Minibinder against an Actinoplanes DUF2141 domain-containing protein: substitutions step by step

The target is a DUF2141 domain-containing protein from Actinoplanes; the sequence shown may be one domain of it.

Target sequence: MRTSITATLGVTTALLGGVLTATPAEAATTTLRAKIQVCAHGNYTAYAKVVTSTGSAIKLTQVPQGQCWTDSILIDSGAYKVWLFGLYNVSHKGFNVNPYGNQALTNGGATTDPPAFSFEALGTTTSPTFSVRVIK

The binder is a 75-residue helical minibinder.

Starting design: QYDKSSPEALLRAIAEMLENEFGITIEELLEKKRDDPEEVIDMLADFADDQGFSPEQISRLESALKKFVKKYLSQ

This is the structural model for those sequences.
């Protein structure tokens, strides 16, 4: 059985926040801070995954229904994508709110932090929808 | 009332409610979820919960949905 719950994230880079410096290898690329807010404004828990230009997948904080939360993660200066997910209320399995992701969140070649984004999970687990806005 | 309904009767009830509210059939949901058709069980369990089905009724519904999806996949 293939479940709708996303595979376990094998990347823990989100836990490295707080004390970060460029190393000589990272000094060839700029380390940037991406701020990503998720608001669970549908009838379900929501969370985001960030896929960086190196293919790393970072699962962000699960946000309970009715709440917002902002994660801060480190990325390289390359492009990144944000995928928005929900959890089914009965099974607790994950599902894609936006199955195509937000491909427009590209920072290719950037030397400054990208804008902060807010992803609003809306609707119901039967008919989910979303919105995206810049918050800074 | 769905208190003593068979799993199959619950499946028919939820299919009717789905069509009434969204204008779609379970088969249409299965086509939309062709990469993971068993996800439809999760969707319809949530929908049944929203419609006021008890946990026991949802469990029986899931039993019927598993058979339905398995049969669909064998075609």
């Amino acid at each position: 059985m293939r479940t709708s719950i996303t595979a376990t994230l094998g990347v823990t880079t989100a836990l490295l926040g707080g004390v970060l410096t460029a190393t000589p290898a990272e000094a060839a690329t700029t380390t940037l801070r991406a701020k990503i807010q998720v608001c669970a404004h549908g009838n379900y828990t929501a969370y985001a995954k960030v896929v960086t230009s190196t293919g790393s997948a970072i699962k962000l904080t699960q946000v309970p229904q009715g709440q917002c939360w902002t994660d801060s993660i480190l990325i390289d200066s390359g492009a990144y994508k944000v995928w928005l997910f929900g959890l089914y209320n009965v099974s607790h399995k994950g599902f894609n709110v936006n199955p195509y992701g937000n491909q427009a969140l590209t920072n290719g070649g950037a030397t400054t932090d990208p804008p902060a984004f807010s992803f609003e999970a809306l609707g119901t687990t039967t008919s989910p929808t979303f919105s995206v806005r810049v918050i800074k | 009332q769905y208190d003593k309904s068979s799993p199959e009767a619950l499946l028919r009830a939820i299919a009717e409610m789905l069509e009434n509210e969204f204008g779609i059939t379970i088969e249409e949901l299965l086509e939309k979820k062709r990469d993971d058709p068993e996800e439809v069980i999760d969707m319809l369990a949530d929908f049944a919960d929203d419609q006021g089905f008890s946990p026991e009724q949802i469990s029986r519904l899931e039993s019927a949905l598993k058979k339905f999806v398995k049969k669909y996949l064998s075609q």

The site on the target combines strand residues (Tyr88, Lys93, Gly94, Phe95, Ser127) with loop residues (Asn89, Val90, Ser91, Thr125, Thr126). It therefore offers an aromatic ring, a small hydrophobic patch, a positive charge, several hydroxyls and some exposed backbone. In the starting design, binder helix 3 does most of the work: Glu39, Asp42, Met43, Ala45, Asp46 and Asp49 all touch the target, and Phe22 on helix 1 adds a contact with Thr126. Every structure and every binding effect here comes from computation; nothing was measured in a lab. Each step below changes the current lead, meaning the best design so far.

1. The first step makes two substitutions in the binder, Ile24Val and Asp42Tyr. The predicted effect is positive, and the pair becomes the current lead. Residue 24 sits in a loop with no steady target contact before or after. On helix 3, Asp42 packs against target Tyr88 and Ser91, hydrogen-bonds to Ser91 and forms a salt bridge with Lys93. Tyr42 gives up those polar links but packs on all three residues, and Met43 now also reaches Thr126. A likely reason is that the large aromatic side chain covers more of the site than the small acid does.

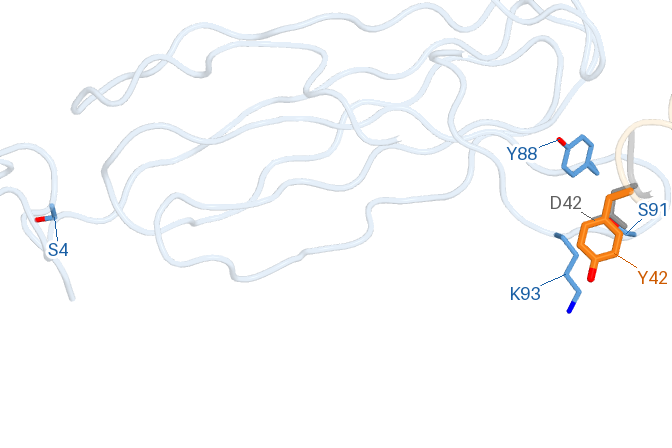
Asp42Tyr in close-up, with the old side chain in gray, the new one in orange and target residues Tyr88, Ser91 and Lys93 among those in blue. In every panel, a dashed line is a polar contact in that particular model; the text goes by what most predictions agree on, which may be fewer bonds.

2. Next come Met43Tyr and Asp46Phe, both on helix 3. Together they are predicted to be strongly deleterious, so the current lead stays. Before the change, Met43 packs on target Tyr88 and Thr126, while Asp46 packs on Tyr88, Asn89 and Thr125 and hydrogen-bonds to Thr125 and to the backbone of Asn89 and Val90. The model no longer places the variant reliably, so its new contacts can't be read. Phe46 cannot replace the hydrogen bonds of an acid, which may be part of the problem, but the two changes are not separated.

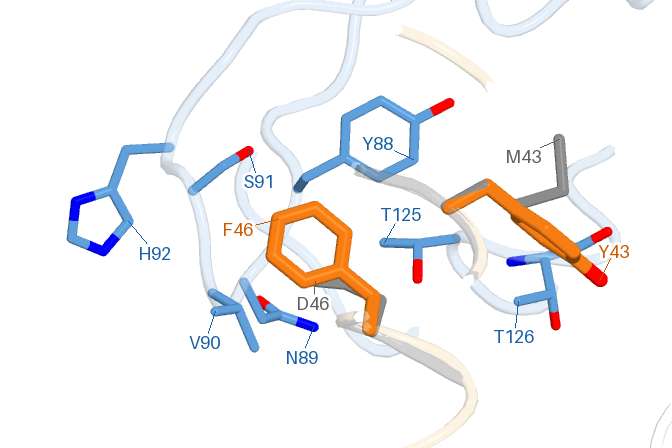
Met43Tyr and Asp46Phe, with the variant laid onto the earlier design's pose, near target residues Tyr88, Asn89, Val90 and Thr125.

3. This step tries Phe22Asn on helix 1 and Glu62Met on helix 4. The pair is predicted to be roughly neutral, and the lead is kept. Phe22 packs on target Thr126; Asn22 makes only slight contact with Thr126 and Ser127. Glu62 grazes Val90, and Met62 has no steady contact. The small change in predicted binding suggests that neither original contact contributes much, though two opposing effects could also cancel.

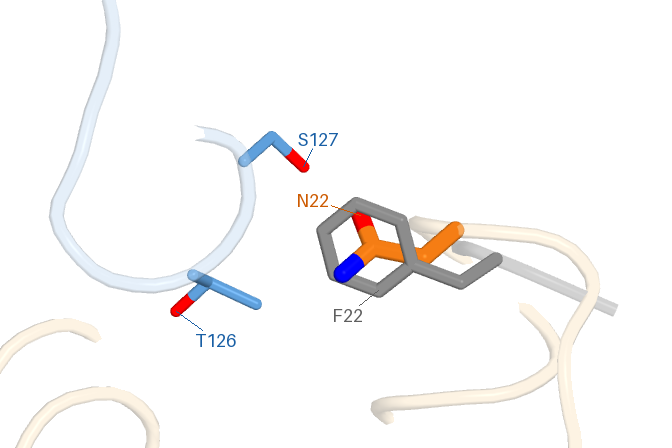
Phe22Asn in close-up, beside target residues Thr126 and Ser127.

4. Phe22Lys and Glu39Gln are introduced together. Predicted affinity increases, and both substitutions enter the current lead. Lys22 hydrogen-bonds to target Thr126 and Ser127, where Phe22 only packed on Thr126. On helix 3, Gln39 keeps the hydrogen bond that Glu39 makes to Tyr88, adds one to the backbone of Gly94 and packs on Phe95. Some packing is lost elsewhere, from Asp46 on Thr125 and from Ile58 on Val90. The new polar contacts plausibly outweigh that loss, but the gain can't be divided between the two positions.

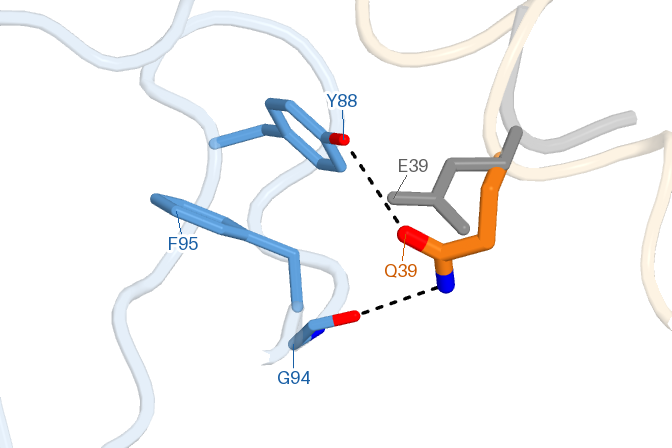
Glu39Gln in close-up, with target residues Tyr88, Gly94 and Phe95.

5. Lys22Leu is paired with Ile58Pro on helix 4. The result is a predicted loss, and the lead does not change. Leu22 cannot make the side-chain hydrogen bonds that Lys22 makes to target Thr126 and Ser127, and it only brushes against them. Ile58 already has just a light contact with Val90, and Pro58 has none that is steady. Proline also tends to disrupt helices, so either change could be responsible.

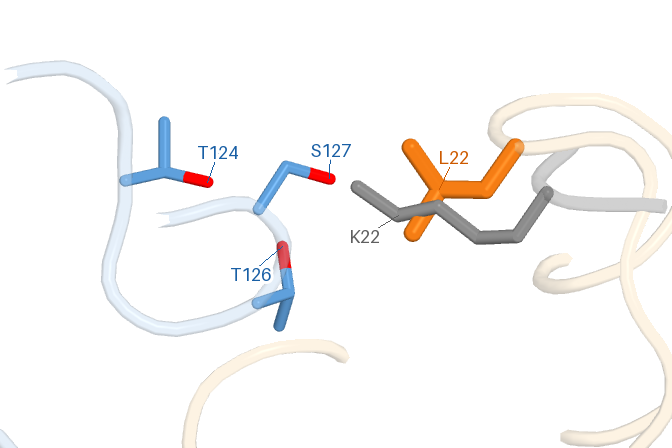
Lys22Leu in close-up, with target residues Thr124, Thr126 and Ser127.

6. Here the substitutions are Lys22Arg and Gln39Ser. Predicted affinity decreases sharply, and the lead stands. Arg22 keeps the positive charge and still hydrogen-bonds to target Thr126, including its backbone, but no longer to Ser127. Ser39 keeps only a faint contact with Tyr88, losing the links to Gly94 and Phe95. Asp46 regains packing on Thr125, and Ile58 on Val90, without rescuing the design. Serine's short side chain is the more likely cause, although the pair was tested only together.

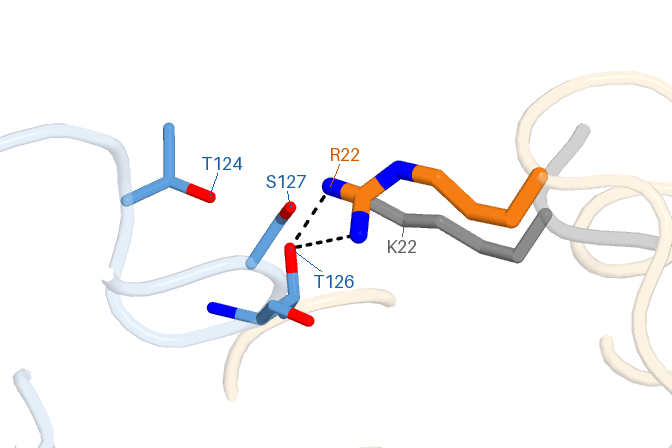
Lys22Arg in close-up, with target residues Thr124, Thr126 and Ser127.

7. Lys32Leu on helix 2 is combined with Tyr42Val on helix 3. This is predicted to be highly deleterious, and the lead is retained. Lys32 has only a marginal contact with target Tyr100, whereas Tyr42 packs on Tyr88, Ser91 and Lys93. The variant's placement is too uncertain to interpret. Valine is much smaller than tyrosine and has no ring, so lost coverage is a reasonable inference.

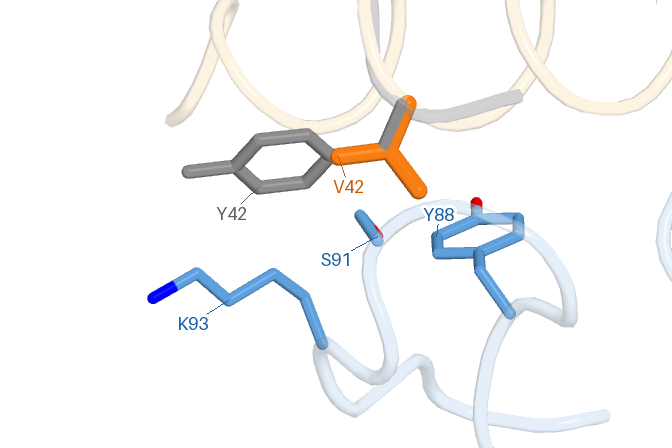
Tyr42Val, with the variant laid onto the earlier design's pose, near target residues Tyr88, Ser91 and Lys93.

8. Met43Pro and Asp46Glu are made on helix 3. The predicted effect is strongly negative, leaving the lead as it was. Met43 had packed on target Tyr88 and Thr126, and Asp46 had held Thr125 and the backbone of Asn89 and Val90 by hydrogen bonds. No dependable arrangement is predicted for the variant. Proline in the middle of a helix is a likely culprit, but the longer Glu46 may also fit poorly.

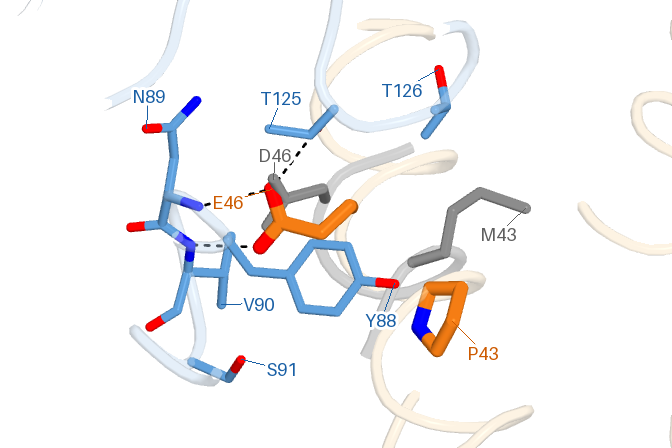
Met43Pro and Asp46Glu in close-up, near target residues Tyr88, Asn89, Val90 and Thr125.

9. Tyr42Arg now accompanies Asp46Glu. Again a large predicted loss follows, and the lead is unchanged. Tyr42 packs on target Lys93 as well as on Tyr88 and Ser91, so an arginine there would bring a second positive charge close to that lysine. That is a plausible penalty, but Asp46 and its hydrogen bonds are altered too, and the variant's own contacts are not predicted with confidence.

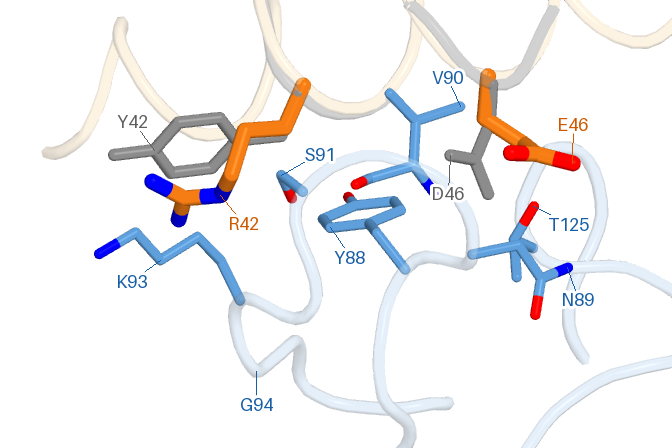
Tyr42Arg and Asp46Glu, with the variant laid onto the earlier design's pose, near target residues Tyr88, Asn89, Ser91 and Lys93.

10. Gln51Arg on helix 3 and Tyr72Phe on helix 4 are predicted to be beneficial, and both join the current lead. Neither position has a steady target contact before or after. The one listed change is a loss: Lys22 no longer hydrogen-bonds to target Thr126. The contacts therefore do not explain the gain.

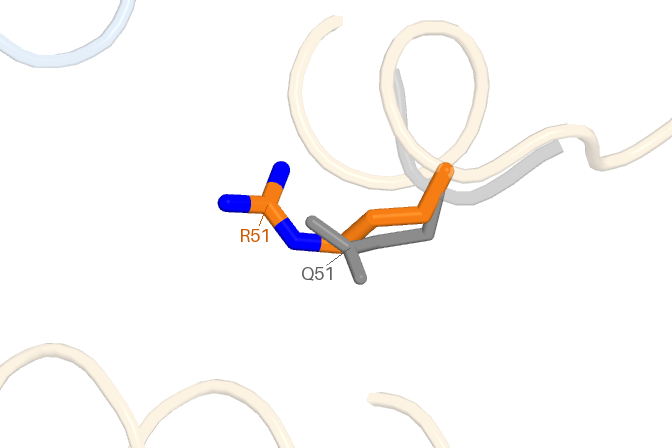
Gln51Arg in close-up, with no target residue close enough to be drawn.

11. Three substitutions arrive at once: Lys33Tyr on helix 2, with Asp46Ser and Phe47Leu on helix 3. Predicted affinity falls steeply, and the lead remains. Lys33 has no steady target contact, Phe47 packs on Thr126, and Asp46 hydrogen-bonds to Thr125 and to the backbone of Asn89 and Val90. Serine is polar but shorter and uncharged, so it may not replace aspartate. The pose is unreliable, and three changes are mixed together.

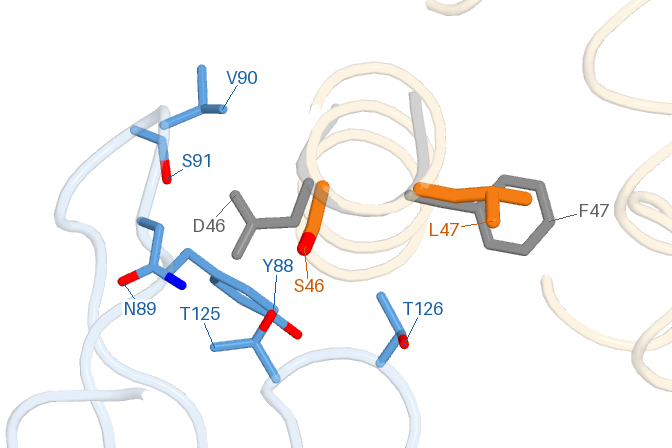
Asp46Ser and Phe47Leu, with the variant laid onto the earlier design's pose, near target residues Tyr88, Asn89, Thr125 and Thr126.

12. Gln39Leu, Tyr42Phe and Asp50Asn, all on helix 3, are predicted to be severely deleterious as a set. The lead holds. Gln39 hydrogen-bonds to target Tyr88 and to the backbone of Gly94, which leucine's side chain cannot do. Phe42 keeps the ring of Tyr42 but loses its hydroxyl, and Asp50 has only a glancing contact with Thr126. The lost polarity at 39 is a sensible suspect, but with no trustworthy pose the shares stay unknown.

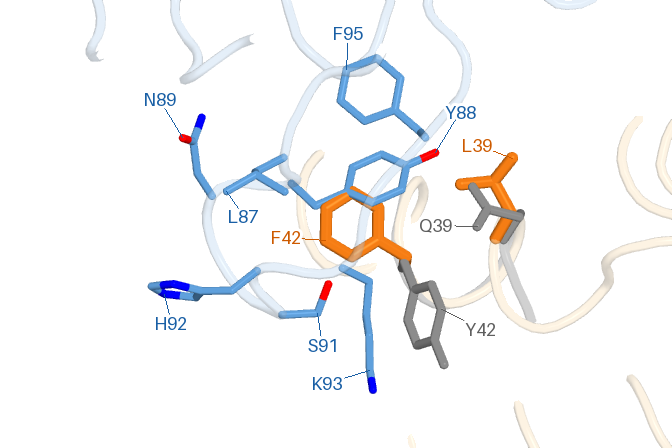
Gln39Leu and Tyr42Phe, with the variant laid onto the earlier design's pose, near target residues Tyr88, Ser91, Lys93 and Phe95.

13. Ala45Phe and Asp49Ala on helix 3 are joined by Lys71Glu on helix 4. A predicted gain results, and all three are carried forward. Residue 45 packs on target Val90 both before and after, but phenylalanine offers much more hydrophobic surface to it. Asp49 also packs on Val90, while Ala49 only skims it. Residue 71 has no steady contact. Gln39 gains a hydrogen bond from its backbone to Tyr88. The larger hydrophobic group beside valine is a likely contributor, not a proven one.

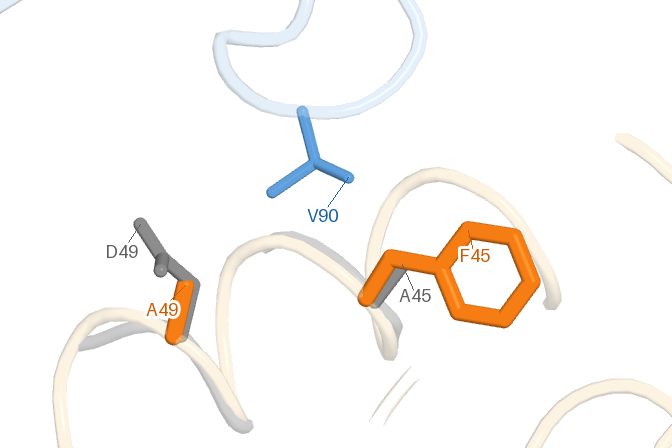
Ala45Phe and Asp49Ala in close-up, beside target residue Val90.

14. Asp46Tyr and Asp50Glu come next on helix 3. They are predicted to be very damaging, so the lead is not replaced. Asp46 packs on target Tyr88 and Asn89 and hydrogen-bonds to Thr125 and to the backbone of Asn89 and Val90; Asp50 scarcely meets Thr126. Tyr46 is bulkier and lacks the acid's charge, which may not suit this spot. The variant is not placed with confidence.

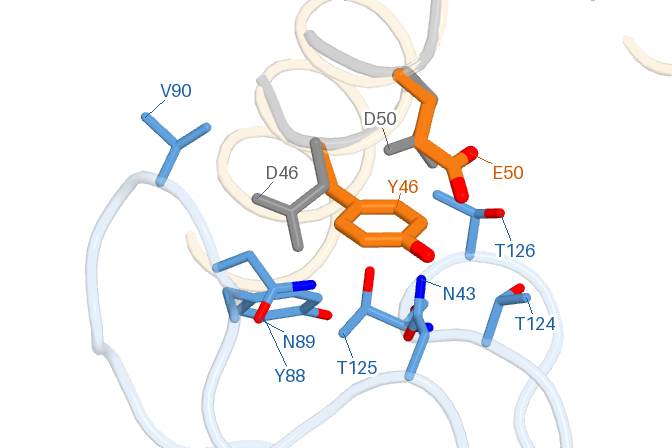
Asp46Tyr and Asp50Glu, with the variant laid onto the earlier design's pose, near target residues Tyr88, Asn89, Val90 and Thr125.

15. Phe45Leu is tested with Ile58Phe. Predicted affinity decreases, and the lead stays in place. Both positions pack on target Val90 before and after, so the type of contact is preserved. What disappears is the hydrogen bond from the backbone of Gln39 to Tyr88. Leucine's smaller, non-aromatic side chain may cover Val90 less well, but the contacts do not settle which substitution matters.

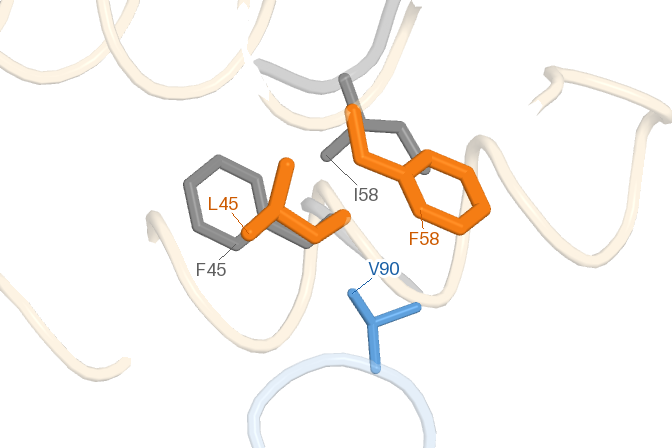
Phe45Leu and Ile58Phe in close-up, beside target residue Val90.

16. Asn20Lys on helix 1 and Asp36Ser in a loop leave predicted binding essentially unchanged, and the lead is kept. Neither position has a steady contact with the target, with the old residue or the new one. That fits the neutral result.

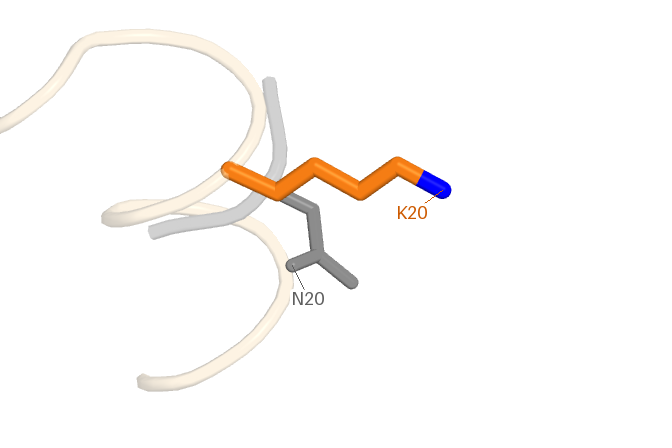
Asn20Lys in close-up, with no target residue close enough to be drawn.

17. Asp46Met is combined with Asp50Phe. The predicted effect is heavily negative, and the lead survives. Methionine is flexible and hydrophobic, so it cannot replace the side-chain hydrogen bonds of Asp46 to target Thr125 and to the backbone of Asn89 and Val90. Asp50 has only a weak contact with Thr126, but a large Phe50 could cause trouble of its own. No new contacts can be read with confidence.

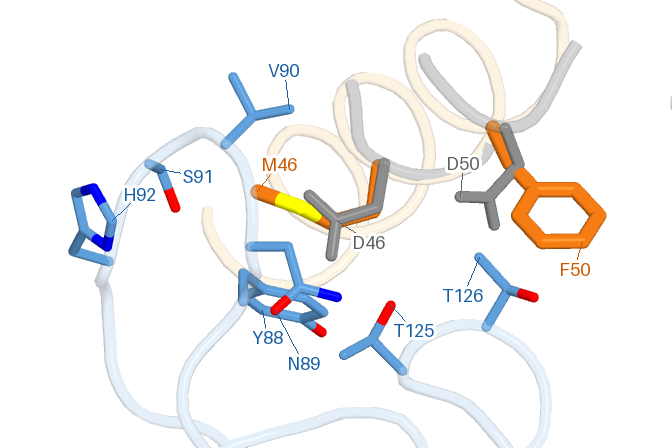
Asp46Met and Asp50Phe, with the variant laid onto the earlier design's pose, near target residues Tyr88, Asn89, Val90 and Thr125.

18. Asp46Leu and Phe47Leu give another large predicted loss, and the lead is again unchanged. Leu46 lacks the polar group behind the hydrogen bonds of Asp46 to target Thr125, Asn89 and Val90. Phe47 touches Thr126 only lightly in the lead, so the change at 46 is the likelier cause. The uncertain pose leaves that as an inference.

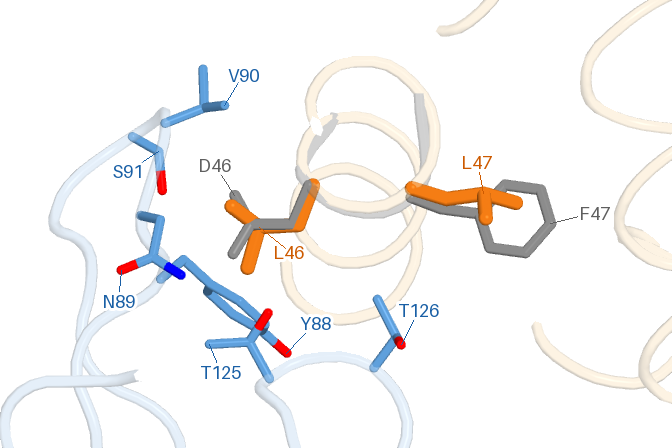
Asp46Leu and Phe47Leu, with the variant laid onto the earlier design's pose, near target residues Tyr88, Asn89, Val90 and Thr125.

The best design overall is the lead set at step 13, with predicted binding far better than that of the starting design.

Final design: QYDKSSPEALLRAIAEMLENEKGVTIEELLEKKRDDPEQVIYMLFDFAADRGFSPEQISRLESALKKFVKEFLSQ

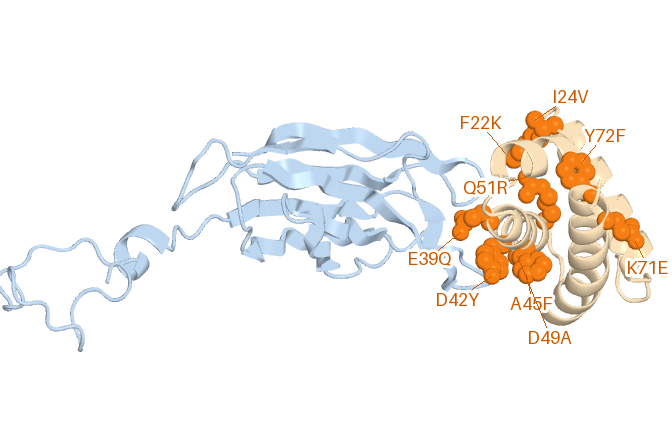
The whole final complex, with the target in pale blue, the binder in pale orange and the side chains that differ from the start as orange spheres.

What does this target want from a binder? The predictions favor a helix 3 that meets Tyr88 and its neighbors with a specific mix of side chains. Position 46 looks best as aspartate: phenylalanine, glutamate, serine, tyrosine, methionine and leucine all accompany large predicted losses. Each came with another change, so the pattern is strong but not isolated. Position 42 favors tyrosine over the original aspartate, and valine, arginine and phenylalanine all appear in much weaker designs, again with partners. Position 39 seems to need a side chain that is polar and long enough to reach Tyr88 and the Gly94 backbone; glutamine does this, while serine and leucine appear in failed combinations.

Near Val90, the predictions favor a large hydrophobic group at 45, with phenylalanine the best seen, and isoleucine kept at 58. At 22, lysine suits the hydroxyls of Thr126 and Ser127, though this position looks more tolerant. Methionine is worth keeping at 43, where tyrosine and proline were tried only alongside changes at 46. The main things to avoid are replacing Asp46, placing proline within the contacting helices, and trading the polar reach of residue 39 for a short or greasy side chain. The gain from Gln51Arg and Tyr72Phe is a reminder that positions away from the interface can matter in the predictions for reasons the contacts do not show.